Minibinder design against a Bro-N domain-containing protein

The target was a Bro-N domain-containing protein from Enterobacterales.

Target sequence: MTALVVTPFSFENHQIRTVSINGNPWFIASDVCLALKISNVSDALYKLDDDERLYLGLTEAQKIDKMAREINIISESGMYTLVLLSLPM

Starting binder sequence: MSIEELRRRYRRLFRRLTKEARGNLPEAVRLLRELEEHAEELKRFDPEIASLFIFLVEIVVKILFPNAESPEDRRAKEEAEEIVRRMR

Here is the predicted structure of the unmutated complex.
């Protein structure tokens, strides 16, 4: 059984929470968007490929944040994609 | 270079890095050197975004690079950590 282990990493004045799934890092989408100053998390997730995002429902989300009803996570390639899309043209 | 082309190139590099970090540390280090060059380009363009990109690379190295058992793997891991330090 794969357990969700949440490891926060500090970036300047932000914390970006990570979870390891099958040995690969996945990142809490809202944390990444906050650091990138992206207000519409759903729009950001829409821009990613299906294999770059994962929806965590109530049970799994509450293991990360007791008040959460759902949490979206993104892969390392997804996070990198959002970083590049945030660059001015 | 277009944003779409840049995204495709770097996505490919990160996917390869993730694959190689588990059992081919010399190739993983080579991929990190490519990422270092791109991080320098990002710094000139947007230092704040570059800092977040470098932070992502650091997390990947910390999570994916195994505890090194052999002298060769120890050297590769030390080089990877040095590359991340240089990127900052």
């Amino acid at each position: 059984m794969t357990a969700l282990v949440v490891t926060p990493f500090s970036f300047e004045n932000h914390q970006i929470r990570t979870v390891s799934i099958n040995g690969n890092p996945w990142f809490i989408a809202s944390d990444v968007c906050l650091a990138l100053k992206i207000s519409n998390v759903s729009d950001a997730l829409y821009k990613l490929d299906d294999d770059e995002r994962l929806y965590l429902g109530l049970t799994e989300a509450q293991k990360i944040d007791k008040m959460a009803r759902e949490i979206n996570i993104i892969s390392e390639s997804g996070m990198y994609t959002l970083v590049l899309l945030s660059l001015p043209m | 270079m277009s944003i779409e082309e840049l995204r495709r190139r770097y996505r490919r590099l990160f996917r390869r890095l993730t694959k190689e970090a588990r059992g081919n540390l010399p190739e993983a280090v080579r991929l990190l050197r490519e990422l270092e060059e791109h991080a320098e380009e990002l710094k000139r363009f947007d230092p704040e975004i570059a800092s977040l990109f470098i932070f992502l690379v650091e997390i990947v190295v910390k999570i994916l690079f195994p505890n090194a058992e052999s002298p060769e793997d120890r050297r590769a891991k030390e080089e990877a950590e040095e590359i991340v330090r240089r990127m900052r």

All structures and effects on binding were computed, not measured.

1. H38L changed a histidine in the binder's second helix, whose contacts were unknown because the starting design could not be placed reliably on the target. Predicted binding after H38L was about the same. The mutant had no clear placement either, and the starting sequence remained the working design.

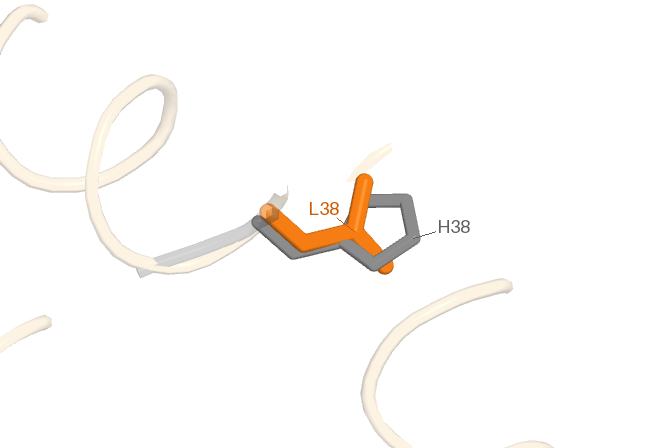
H38L, with the old side chain gray and the new one orange; target residues, blue in these close-ups, are too distant to appear here. Throughout, dashed lines are the polar contacts of just the one model drawn; the description keeps to bonds found in a majority of the models.

2. E4R+V57I+L64R changed one position in helix 1 and two in helix 3, none with assignable contacts. Given these mutations, the model expected greatly improved binding, and the mutant became the working design. Arg64 formed a salt bridge with target Glu76, while Arg4 and Ile57 only grazed target Met89 and Tyr80, respectively. The new charge pair plausibly helped settle the binder, but no mutation was tested alone.

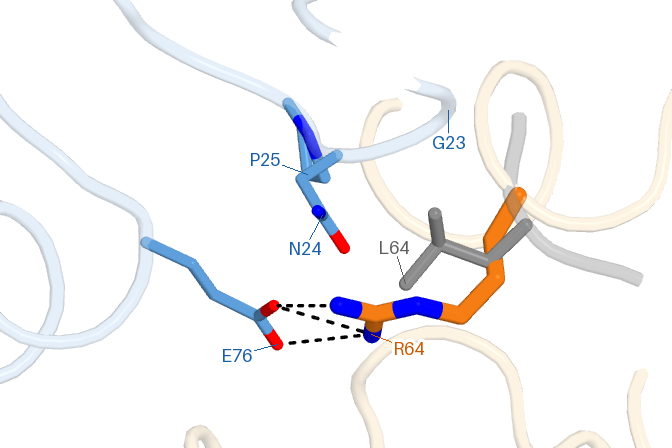
L64R with target Gly23, Asn24, Pro25 and Glu76.

3. F55L replaced a helix 3 ring that lay against target Phe9, Ser10, Phe11 and Ile16. It was expected to strengthen the complex and was carried forward. Leu55 kept only the Phe11 contact. In helix 1, Arg7 gained a hydrogen bond to the target's Pro88 backbone, Leu17 met target Tyr80, and Arg11 traded a salt bridge with target Asp49 for packing on Leu84. Although some other packing was lost, the smaller side chain may have let the binder seat better overall.

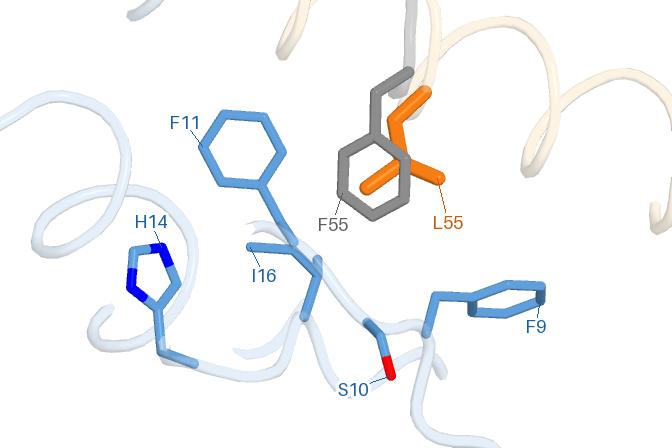
F55L with target Phe9, Ser10, Phe11 and Ile16.

4. R7E+F14L+I63G altered three interface residues. Arg7 had hydrogen-bonded to the target backbone at Leu84, Leu87 and Pro88, Phe14 had rested on target Tyr80 and Leu84, and Ile63 on target Thr18, Ser20, Asn24 and Pro25. The mutant's predicted affinity was far lower than the working design's. No reliable complex emerged, and charge reversal, lost packing or a helix-loosening glycine could each have contributed.

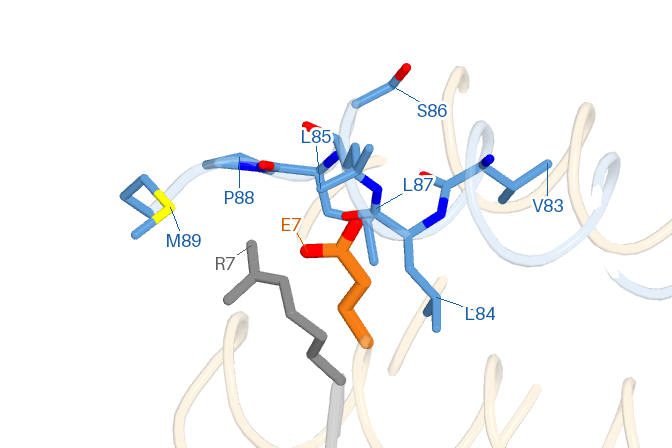
R7E with the target stretch from Val83 to Met89.

5. T18V changed the helix 1 threonine that sat against target Glu76, Ser77 and Tyr80. Modelled binding after T18V was sharply reduced, and the binder's position became uncertain. Valine is about the same size but has a methyl in place of the hydroxyl, suggesting that this partly polar patch favored a polar group.

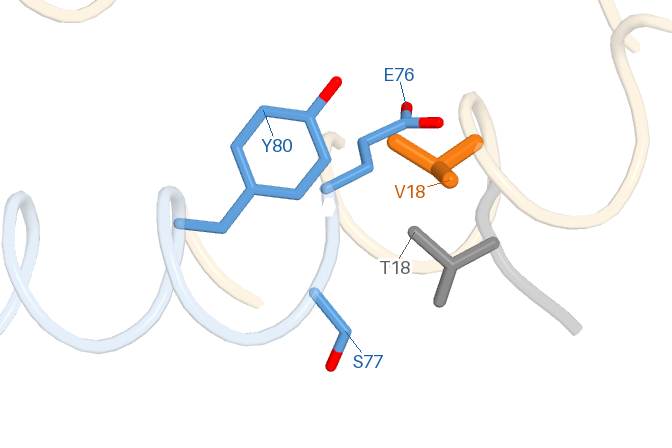
T18V with target Glu76, Ser77 and Tyr80.

6. R11L replaced a helix 1 arginine that leaned on target Leu84. Given this mutation, the model expected greatly diminished binding. Leu11 nevertheless touched target Tyr80 and Leu84, and its backbone hydrogen-bonded to Tyr80. Binder Phe14, Leu17 and Thr18 lost contact with target Leu84, Tyr80 and Ser77, respectively, so the local gain may have cost packing further along the helix.

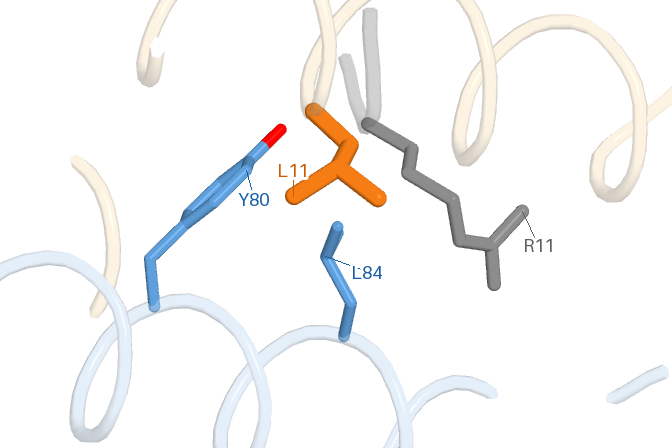
R11L with target Tyr80 and Leu84.

7. I59L changed a helix 3 residue nestled against the target's strand residues Phe9, Ile16, Thr18 and Phe27. It was expected to weaken the complex severely. No dependable binding arrangement was found. Leucine has the same volume but branches further from the backbone, so this site probably selected for shape as well as hydrophobicity.

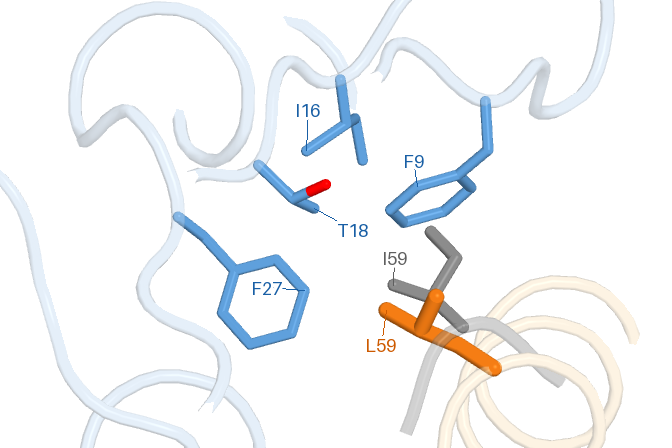
I59L with target Phe9, Ile16, Thr18 and Phe27.

8. L52K put lysine where a helix 3 leucine had touched target Phe11, Ala35 and Leu36. Compared with the working design, the mutant had much lower computed affinity. It could not be placed with confidence, likely because burying a charge against these nonpolar residues was costly.

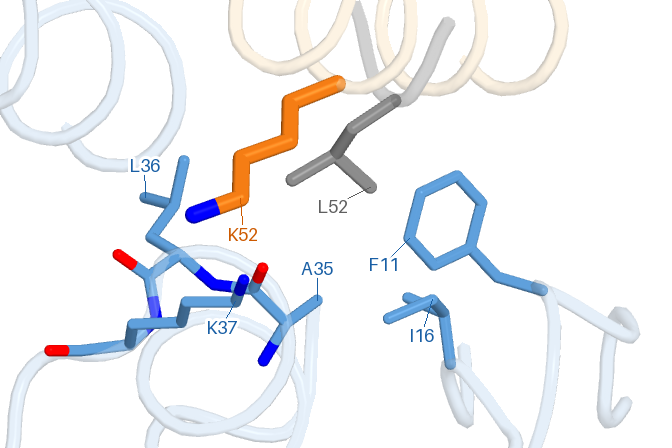
L52K with target Phe11, Ala35, Leu36 and Lys37.

9. L17A shortened a helix 1 side chain that lay on target Tyr80. Predicted binding after L17A was reduced. Ala17 made no lasting target contact, and binder Arg7 exchanged its hydrogen bond to the target's Pro88 backbone for one at Leu85. Alanine was presumably too short to help cover the tyrosine ring.

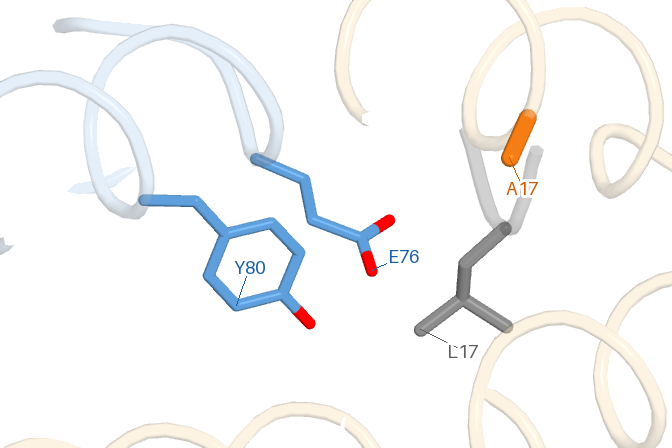
L17A with target Glu76 and Tyr80.

10. E48D shortened the helix 3 glutamate that formed a salt bridge with target Lys37. Given E48D, the model expected diminished binding. Asp48 lacked that bridge and sat near target Glu12. Removing one methylene group apparently exchanged an attraction for a repulsion between like charges.

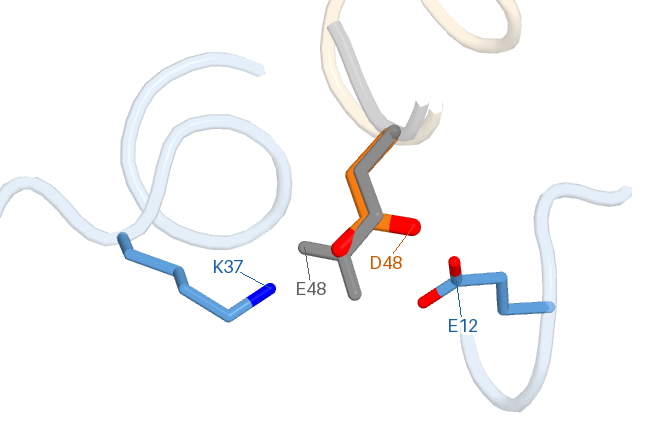
E48D with target Glu12 and Lys37.

11. R4E+F14L+L55F restored two starting residues and removed a helix 1 ring. Arg4 had grazed target Met89, Phe14 had touched target Tyr80 and Leu84, and Leu55 target Phe11. The combination was expected to weaken the complex. Glu4 had no persistent contact, Leu14 kept only Tyr80, and Phe55 regained its broader strand contacts. The result agreed with the earlier preference for Leu55, though the three effects could not be separated.

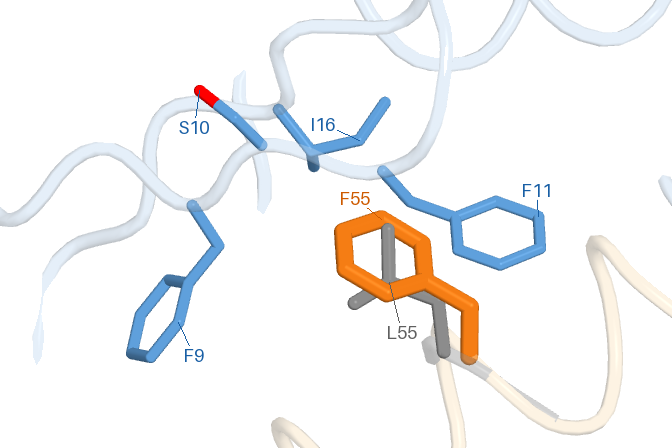
L55F with target Phe9, Ser10, Phe11 and Ile16.

12. L52Y placed an aromatic ring where the binder's leucine had met target Phe11, Ala35 and Leu36. The mutant's modelled affinity fell far below the working design's, with no well-defined complex. Tyrosine may have been too bulky or too polar. Together with L52K, this pointed to a snug, nonpolar site.

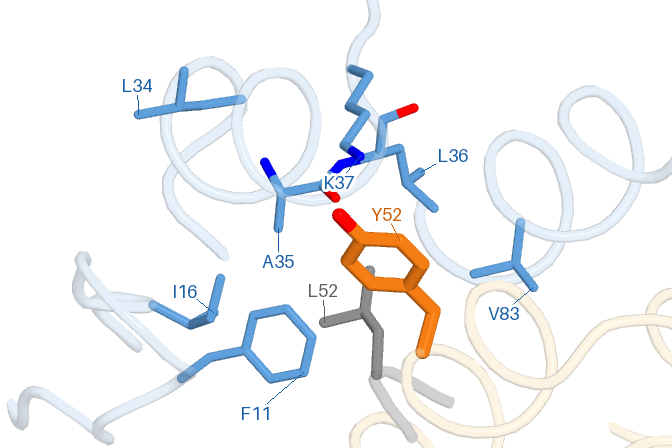
L52Y with target Phe11, Ile16, Ala35, Leu36 and Val83.

13. F14M+E48R+F53Y changed the binder's salt-bridge partner for target Lys37 and two phenylalanines on target Tyr80, of which Phe14 also touched Leu84. Computed binding after these mutations was greatly reduced. The binder shifted, with Met14 keeping only Tyr80 and Tyr53 making no stable contact. Arg48 lay against target Glu12 and hydrogen-bonded to target Ser86. These new contacts apparently did not repay the lost ones, but no single mutation could be blamed.

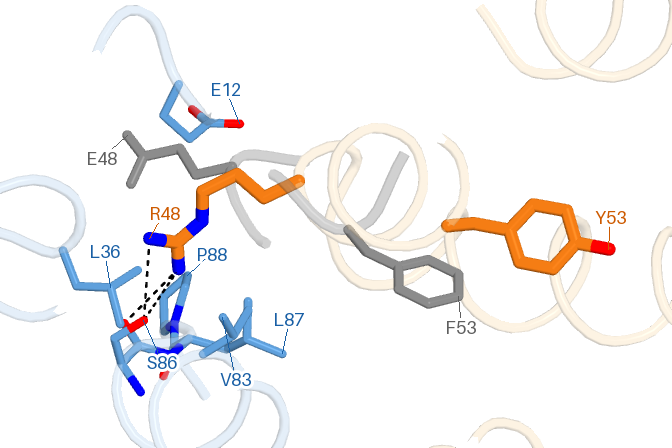
E48R and F53Y with target Glu12, Leu36, Val83, Ser86 and Leu87.

14. F14V replaced the helix 1 ring spanning target Tyr80 and Leu84. Given this mutation alone, the model expected much weaker binding. The mutant had no trustworthy placement. Valine probably could not reach both residues, just as leucine and methionine had not in mutants 11 and 13, and it is also less suited to helices.

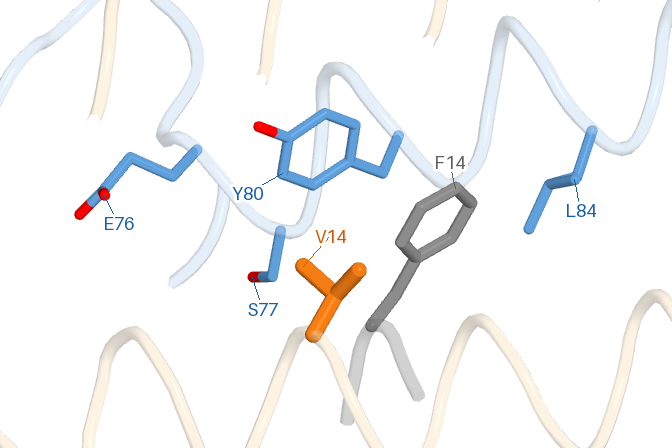
F14V with target Glu76, Ser77, Tyr80 and Leu84.

15. R7L removed the binder arginine that hydrogen-bonded to the target backbone at Leu84, Leu87 and Pro88. It was expected to weaken the complex substantially. Leu7 touched target Leu84 and Leu87, but the binder moved, and its Arg11 and Phe14 left Leu84. Nonpolar packing seemingly could not replace the directional bonds that had positioned helix 1.

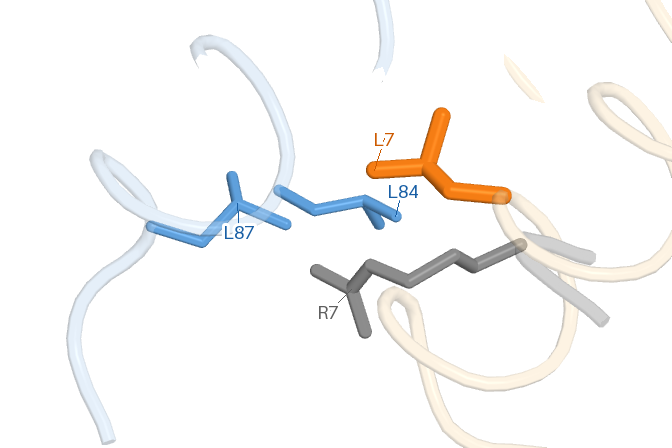
R7L with target Leu84 and Leu87.

16. T18M lengthened the binder residue beside target Glu76, Ser77 and Tyr80. Predicted affinity was far lower than for the working design, and no convincing placement remained. Methionine might have crowded the site, but like valine it also lacked the hydroxyl, whose loss could explain both results.

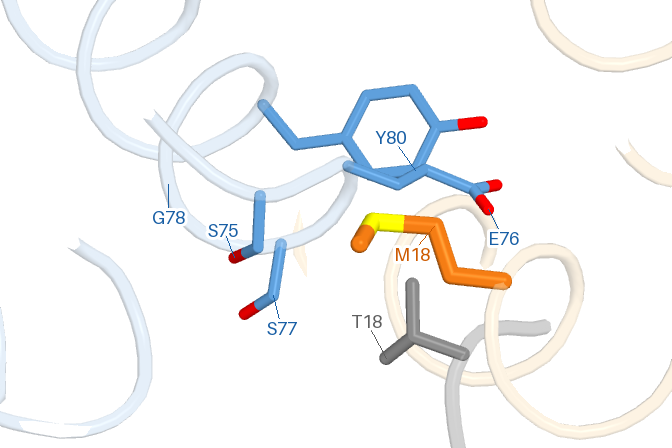
T18M with target Ser75, Glu76, Ser77 and Tyr80.

17. L42F+K62L+I63V changed helices 2 and 3. Leu42 had brushed target Leu87, Lys62 had lain on target Phe9, and Ile63 on target Thr18, Ser20, Asn24 and Pro25. Modelled binding after these mutations dropped steeply. With no reliable structure, crowding at position 42 could not be distinguished from disturbed packing at the end of helix 3.

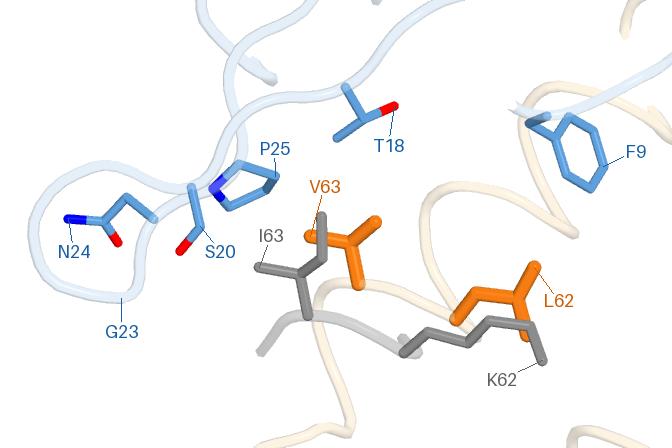
I63V and K62L with target Phe9, Thr18, Ser20, Asn24 and Pro25.

18. R7E, now alone, reversed the charge of the binder residue bonded to the target backbone at Leu84, Leu87 and Pro88. Given R7E, the model expected greatly diminished binding, and it could not settle on a complex. Glutamate, like leucine, cannot donate side-chain hydrogen bonds to backbone carbonyls, which likely explained both losses. This mutation could have sufficed for the result of mutant 4.

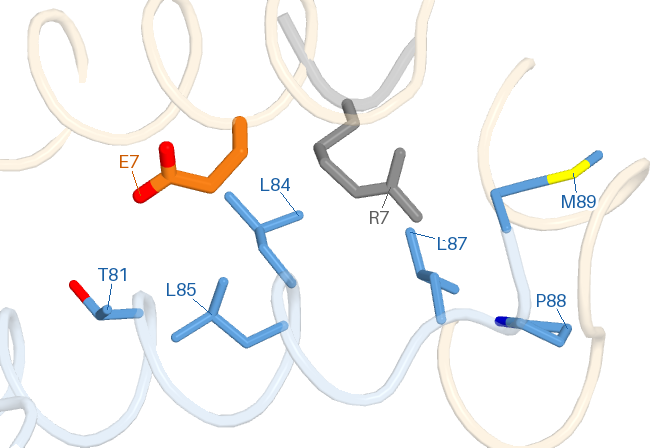
R7E with target Leu84, Leu85, Leu87, Pro88 and Met89.

19. E27L replaced a helix 2 glutamate that had no regular contact with the target. It was expected to strengthen the complex and was kept. Leu27 made no such contact either, and binder Ile63 lost its contact with target Thr18, so the contacts did not explain the gain. An effect on the binder's own fold was one possibility.

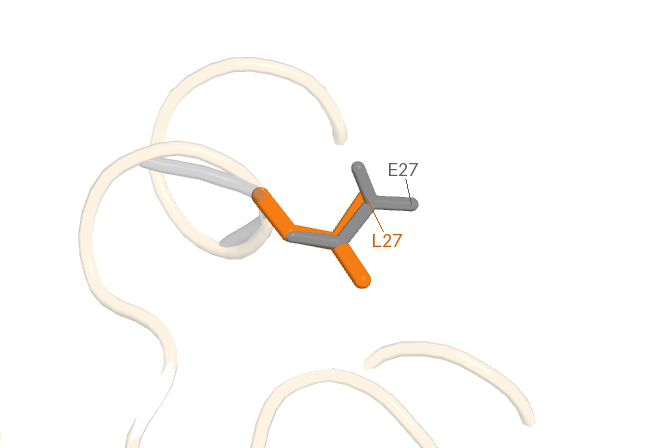
E27L, with no target residue near enough to be drawn.

The best design was mutant 19, which carried E4R+E27L+F55L+V57I+L64R. It gave a confidently modelled interface and was predicted to bind far better than the starting design.

Final binder sequence: MSIRELRRRYRRLFRRLTKEARGNLPLAVRLLRELEEHAEELKRFDPEIASLFILLIEIVVKIRFPNAESPEDRRAKEEAEEIVRRMR

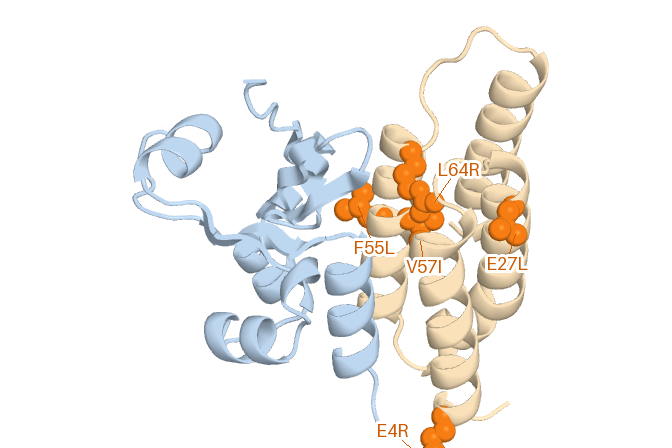
The whole final complex, with the target pale blue, the binder pale orange and side chains that differ from the start as orange spheres.

On binder helix 1, the predictions favored Arg7 as a hydrogen-bond donor to the backbone near the target's C-terminal end. They also favored long or bulky side chains over target Tyr80 and Leu84, supplied by Arg11, Phe14 and Leu17, and the small, polar Thr18 beside target Glu76 and Ser77.

On helix 3, they favored closely fitting aliphatic residues: Leu52 against target Phe11, Ala35 and Leu36, Leu55 on target Phe11, and Ile59 on the target's strands. Salt bridges flanked this nonpolar stretch, from Glu48 to target Lys37 and from Arg64 to target Glu76, although Arg64 was never tested alone. Away from the interface, leucine was preferred to glutamate at binder position 27.

The predictions argued against removing the donor at binder position 7 or the hydroxyl at 18, shortening 11, 14, 17 or 48, and putting a charge or ring at 52. Even conservative swaps such as I59L and E48D lowered predicted binding, and touching more of the target, as Phe55 and Leu11 did, was no assurance of a better design.